A nanobody against a DUF4440 domain-containing protein

Let us begin with a methionine. It sits on a helix near the N-terminus of our target, a DUF4440 domain-containing protein from Hyphomicrobiales, offering a greasy, flexible side chain among charged neighbours.

Here is the target: MMSERKDAGAEADALLTLLRMQEEELLAADQRASPEKVTELLADDFIEFARSGGIHDRDQTIAALARERTKHVRKASDFRVSLLGEGVALLTYRSTRQSPLDLEEQHSLRSSVWVRVQGRWRMRFPRARRAVSRWW

And here is our starting nanobody: QVQLQESGGGLVQAGGSLRLSCAASGSIISDKLMGWYRQAPGKQRELVAHSFRGSLTFYADSVKGRFTISRDNAKNTVYLQMNSLKPEDTAVYYCNATDLSGPYEIYNYWGQGTQVTVSS

Here is the predicted structure of the unmutated complex.
């Protein structure tokens, strides 16, 4: 008989896989353009600091993503997860962005706070900083 | 409560293939993160692959391109197709189900494991 148990290592692995998959959906051009998909991934009280300098809530973020004209190629690596408390996780990773019109890659170090709400993990807050090189 | 039973392990020569199966009972796997882990003697258990919500998959770098995780929700079963096997793949392989839907706890369910041995 196999048993149910708490397992900190497997818990961290599961969260990393889940949150990595959800981040990658938000990085994918076709997925991030879908209001239905983004609504599932962002918390009701989500906020972000927009590249334009404003503060966006979930609905504003969805609208901005739906209006994107340039379909950048985005990739992510070096994912790490930390549980900050019950139902609260910090995800960190490196991302790259490349415009189809501009071959130069832009690198960012990213973090996001995820919260568990009604059995689903939703992004509460993202943050990015431009990276000058692979290491910092 | 989920009970998991692995099968399909065995001895295979390098370059060969094996297909592992994990039959689940006691609960439906369709809403769970299903995974395969492996543990070689003297090493820590490592994640090999995850499958979530049908088509979402993840693979460890060491197996990407060679292993394929899949699930059949109607049979309540998850599979690991292992191709181009290497001696480094020798390990006990464990099926795992992770329930991320609970209000406060993340619960894991484990099978008993199946031995895979890859000879050179």
């Amino acid at each position: 008989m196999m048993s149910e148990r708490k397992d900190a290592g497997a818990e961290a692995d599961a969260l990393l896989t889940l949150l990595r998959m959800q981040e990658e959906e938000l990085l994918a051009a076709d997925q991030r353009a879908s209001p239905e998909k983004v609504t599932e991934l962002l918390a009701d009280d989500f906020i972000e600091f927009a590249r334009s300098g404003g503060i966006h809530d979930r609905d504003q973020t969805i609208a901005a993503l739906a209006r994107e004209r340039t379909k950048h190629v985005r990739k992510a690596s070096d994912f790490r997860v930390s549980l900050l408390g019950e139902g609260v996780a910090l995800l960190t990773y490196r991302s790259t962005r490349q415009s189809p019109l501009d071959l130069e890659e832009q690198h960012s170090l990213r973090s996001s706070v995820w919260v568990r709400v009604q059995g689903r993990w939703r992004m509460r807050f993202p943050r990015a900083r431009r990276a000058v090189s692979r290491w910092w | 409560q989920v009970q998991l039973q692995e099968s399909g392990g065995g001895l295979v020569q390098a370059g060969g293939s094996l297909r592992l199966s994990c039959a689940a009972s006691g609960s439906i796997i369709s809403d769970k993160l299903m995974g395969w882990y492996r543990q070689a003697p003297g090493k820590q258990r490592e994640l090999v692959a995850h499958s979530f919500r049908g088509s979402l998959t993840f693979y460890a770098d060491s197996v990407k391109g060679r292993f394929t995780i899949s699930r059949d929700n109607a049979k309540n079963t998850v599979y690991l197709q292992m191709n181009s096997l290497k001696p480094e793949d020798t390990a006990v392989y464990y099926c795992n189900a992770t329930d991320l839907s609970g209000p406060y706890e993340i619960y894991n369910y484990w099978g008993q494991g199946t031995q895979v041995t890859v000879s050179s």

We number each chain sequentially, without an antibody scheme. The methionine is target M21, and the binder's CDR2 lies over it, while CDR3 reaches the earlier part of the helix and target R116 on a strand. Every structure and change in binding you will meet is computed, and none is measured at the bench. Each round mutates the best design so far, which I call the reference.

Round 1. L56R renders the binder more potent at binding the target, by prediction. In CDR2, the original leucine rests against target M21. Arginine keeps that contact and extends to target E25, forming a salt bridge. The likely advantage is that a longer side chain engages more of the helix, here by pairing its tip with an acid. We carry L56R forward.

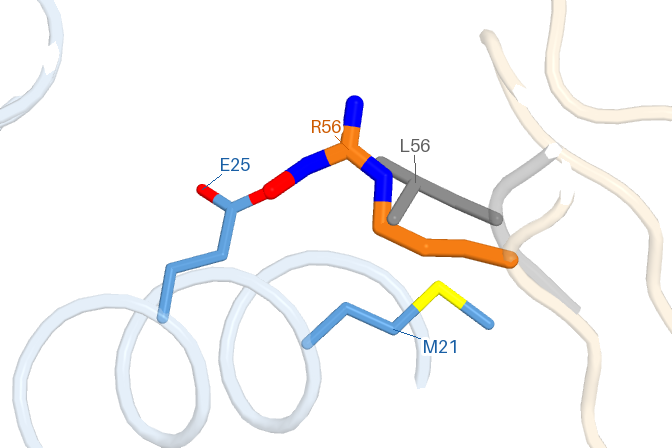
L56R beside target M21 and E25, with the old side chain in gray, the new one in orange and target residues in blue. Throughout, dashed lines are the polar contacts of just the one model drawn; the text counts only contacts that most of the models share.

Round 2. Due to L100V+N108W, the modelled interaction is severely undermined. Both positions are in CDR3: L100 leans on target L18, and the backbone of N108 hydrogen-bonds to that of target R5. The variant cannot be placed reliably, so we have no new contacts to read. Valine may be too short, or tryptophan too bulky, but we cannot separate the two. The reference stands.

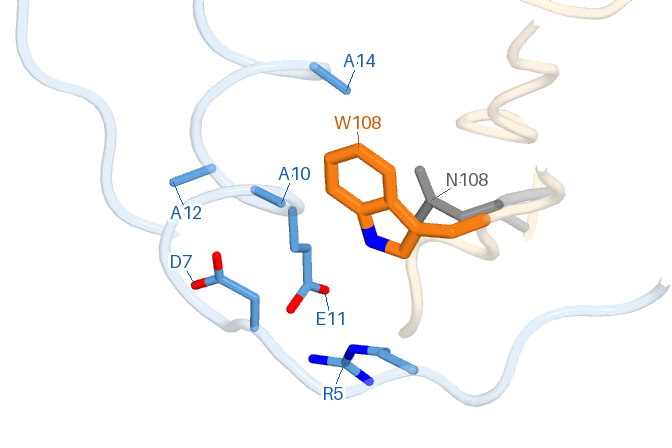
N108W with target R5, D7, A10, E11, A12 and A14.

Round 3. Predicted affinity for the R56W variant stays about the same. This CDR2 position gives up its salt bridge to target E25 and now lies against target T17 as well as M21. Elsewhere, binder E105 loses its salt bridge to target K6, and binder R53 is no longer near the like-charged target R120. Broader packing may make up for the lost charge pairing, so the bridge to E25 seems dispensable. We keep R56.

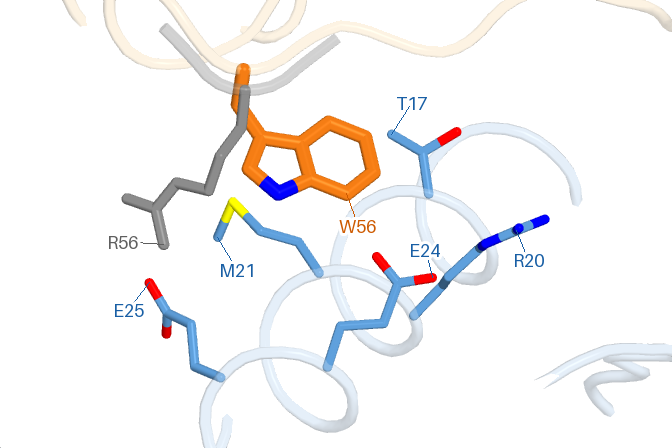
R56W with target T17, R20, M21, E24 and E25.

Round 4. All told, the S101L variant is expected to bind more weakly. The serine, in CDR3, only grazes target G119, and leucine finds no lasting partner. Binder R53 again parts from target R120, which should hardly hurt. The contacts do not explain this loss, and serine stays.

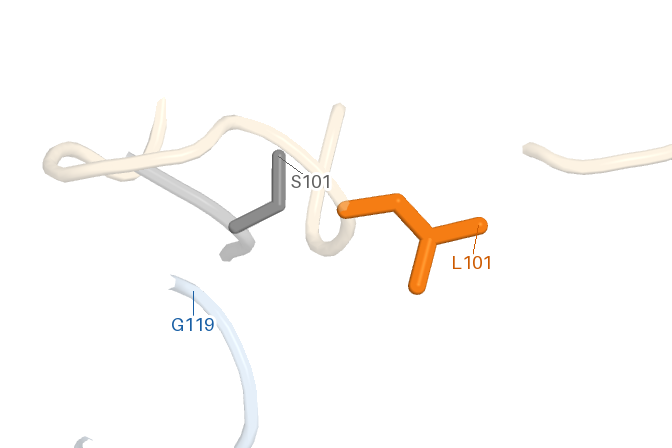
S101L with target G119.

Round 5. If the binder is given Y107P, it is predicted to bind worse. The CDR3 tyrosine lies against target E4, whereas proline holds no consistent contact. Binder L47 also leaves target D13, although binder L100 gains packing with target L15 and a backbone hydrogen bond to target W121. Proline removes the aromatic ring and constrains the backbone, and either could be the cost. We keep the tyrosine.

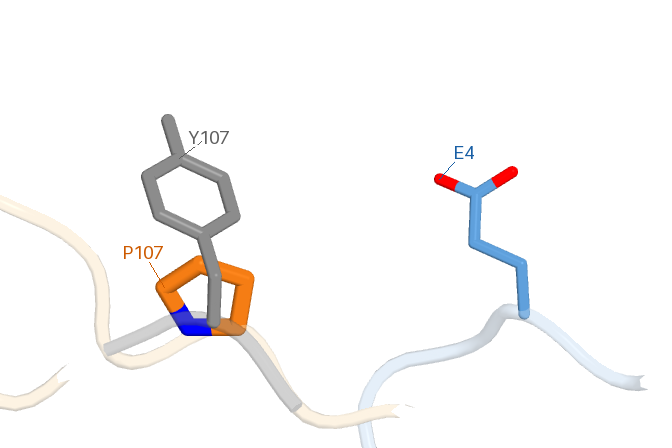
Y107P with target E4.

Round 6. Now T57P+N108M: relative to the reference, computed binding deteriorates. In CDR2, T57 has no regular partner, and proline just brushes target M21. In CDR3, methionine trades the backbone bond with target R5 for packing against target A10 and E11. The whole binder shifts. Its R53, L100 and S101 gain contacts with target R120, L15 and R116 respectively, but its L33 leaves target T17, and target D13 loses both the hydrogen bond from binder Y37 and the packing of binder L47. Perhaps proline distorts CDR2, though neither mutation is tested alone. Neither is kept.

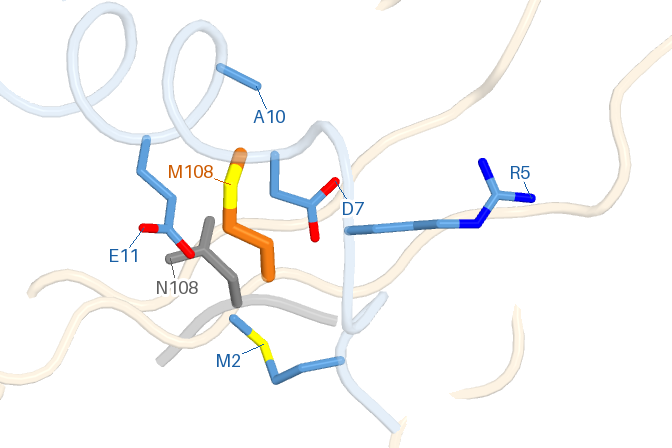
N108M with target M2, R5, D7, A10 and E11.

Round 7. H50Y+N108V renders the binder far less potent in the prediction. H50, in CDR2, nestles against target D13 and T17 and hydrogen-bonds to the threonine, while N108, in CDR3, has its backbone bond to target R5. No trustworthy arrangement emerges for the variant. Tyrosine may overfill the histidine's space, or the branched valine may suit the loop poorly. We drop both.

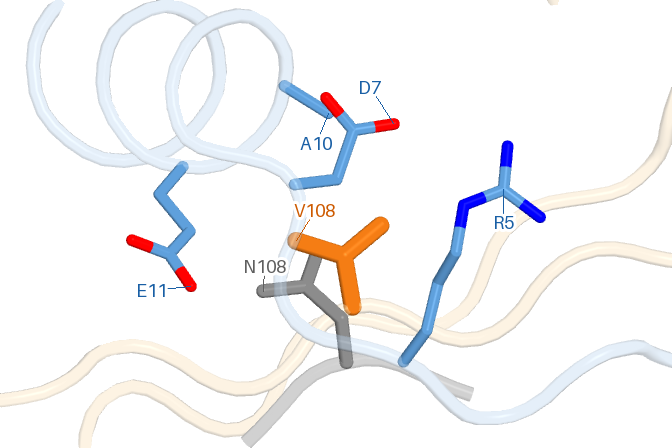
N108V with target R5, D7, A10 and E11.

Round 8. With Y104E, the modelled interaction is essentially undisturbed. Tyrosine and glutamate alike make a backbone hydrogen bond from CDR3 to target R116, and binder R53 moves out of range of target R120. You might expect an acid near R116 to help, but no salt bridge appears. A bond made through the backbone plausibly cares little about the side chain. The reference keeps Y104.

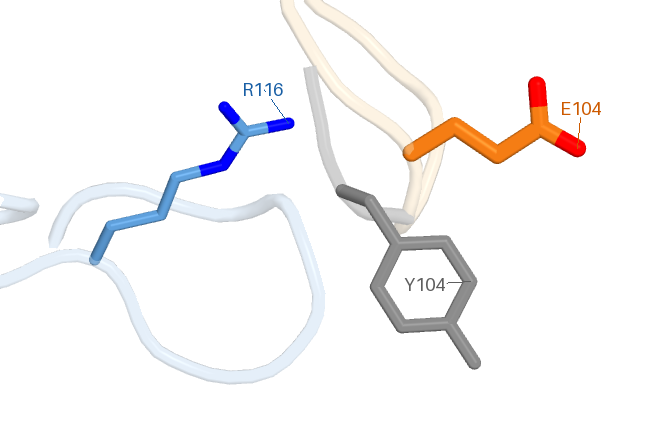
Y104E with target R116, the old binder laid onto the new pose.

Round 9. Predicted affinity for the L100Q variant goes down sharply. In the reference, this CDR3 leucine meets target L18, one hydrocarbon against another. With glutamine, the binder finds no dependable position on the target. This is a single mutation, so we can assign the loss to it, and I infer that a polar amide is a poor match for this greasy spot. Leucine stays.

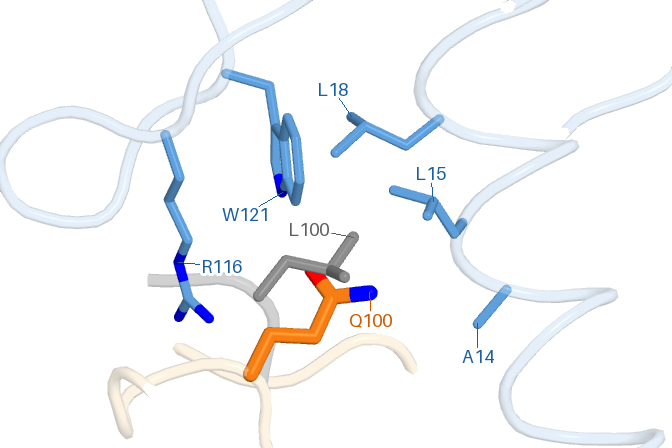
L100Q with target A14, L15, L18, R116 and W121.

Round 10. All told, the R56L+Y109G variant is computed to bind more weakly. Leucine in CDR2 still touches target M21 but no longer reaches E25, and glycine in CDR3 gives up the tyrosine's contact with target E4. The first mutation reverses round 1, so it probably contributes; what the glycine costs, if anything, we cannot tell. The reference is unchanged.

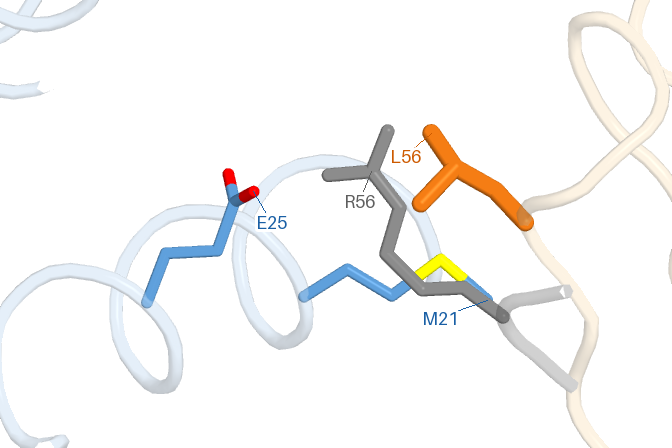
R56L with target M21 and E25.

Round 11. If the binder is given Y107F, it is expected to bind much as before. Phenylalanine sits against target E4 just as the CDR3 tyrosine does, suggesting that the hydroxyl adds little. Elsewhere, the salt bridge from binder E105 to target K6 disappears, as does the like-charge approach of binder R53 to target R120. We stay with Y107.

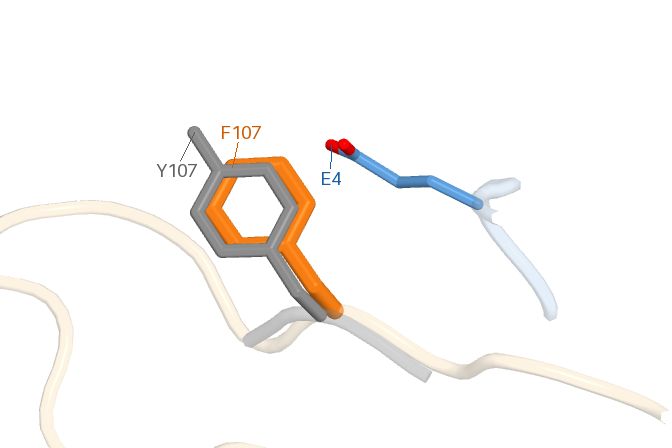
Y107F with target E4.

Round 12. Now N108L: relative to the reference, predicted binding improves. This CDR3 position exchanges its backbone bond with target R5 for packing against target A10 and E11. Binder Y109 lets go of target E4, and binder R53 separates from target R120. Leucine plausibly suits the alanine's methyl group and the glutamate's hydrocarbon stem. Methionine reaches the same residues in round 6, so that loss may reflect its different shape or the accompanying proline. N108L joins L56R in the reference.

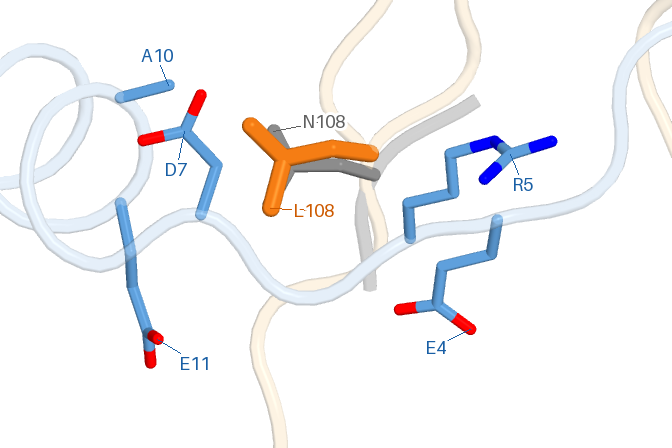
N108L with target E4, R5, D7, A10 and E11.

Round 13. Y104R leaves the binder's predicted potency about where it is. In the current reference, this CDR3 tyrosine only skims target R116, and arginine makes a backbone hydrogen bond to it. Neither charge at position 104 has made much difference, which suggests that its side chain contributes little. We do not adopt the mutation.

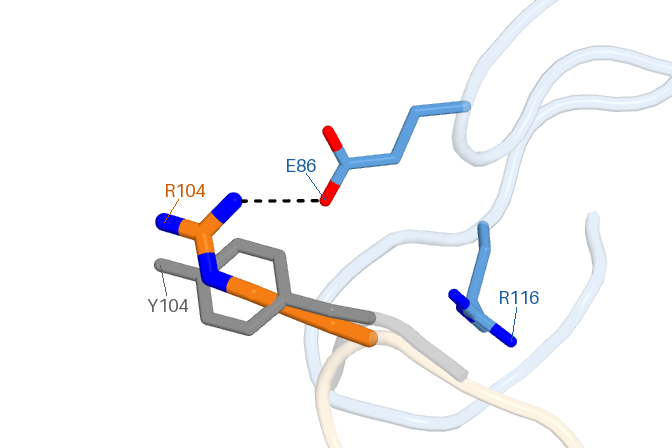
Y104R with target E86 and R116.

Round 14. Due to L100F+I106M, the modelled interaction is reinforced. Both mutations are in CDR3. L100 touches target L18 and, in this reference, makes a backbone hydrogen bond to target R116. Phenylalanine loses that bond but covers target A14 as well as L18. Methionine at 106 rests on target E11, as isoleucine does. Wider hydrophobic coverage by the ring is a tempting explanation, but the gain belongs to the pair, and we carry both forward.

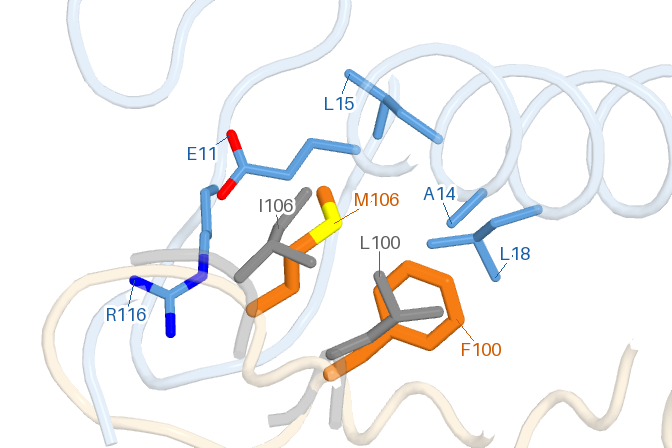
L100F+I106M with target E11, A14, L15, L18 and R116.

Round 15. Predicted affinity for the F58G variant goes down. The CDR2 ring lies across target T17 and R20, whereas glycine makes only glancing contact with target R20 and M21. Binder Y37 loses its hydrogen bond to target D13, and binder R53 comes off target M21. Binder F100 gains packing with target L15 and a backbone bond to target R116, apparently too little to replace the missing aromatic surface. We keep F58.

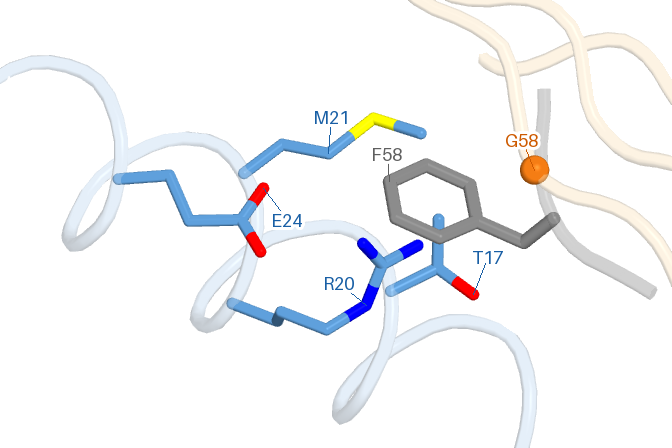
F58G with target T17, R20, M21 and E24.

Our best design, then, is L56R+L100F+I106M+N108L. It is predicted to bind far better than the starting nanobody, with moderate confidence in the modelled interface.

Here is its sequence: QVQLQESGGGLVQAGGSLRLSCAASGSIISDKLMGWYRQAPGKQRELVAHSFRGSRTFYADSVKGRFTISRDNAKNTVYLQMNSLKPEDTAVYYCNATDFSGPYEMYLYWGQGTQVTVSS

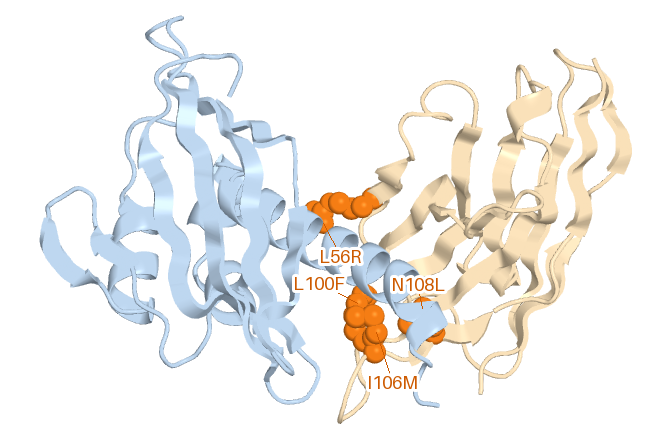
The whole final complex, with the target in pale blue, the binder in pale orange and the side chains that differ from the start as orange spheres.

So what does this target want from a binder? The predictions favor hydrophobic coverage of the helix face formed by target A10, A14, T17, L18 and M21. On the binder, that means leucine at 108, an aromatic ring at 58, and a sizeable nonpolar residue at 100, best as phenylalanine together with methionine at 106. At binder position 56, they favor a large side chain that touches target M21 and reaches beyond it, with arginine and tryptophan doing about equally well.

The favored design also retains hydrogen bonds from binder H50 to target T17, from the binder's framework Y37 to target D13, and from the CDR3 backbone to target R116. Binder position 104 tolerates either charge, and 107 accepts tyrosine or phenylalanine.

The predictions steer us away from giving the binder glutamine at 100, leucine at 101, proline at 107 or glycine at 58. H50Y, T57P, L100V, Y109G and tryptophan, valine or methionine at 108 also deserve caution, though each loses predicted affinity only as part of a pair, and its own effect remains unknown.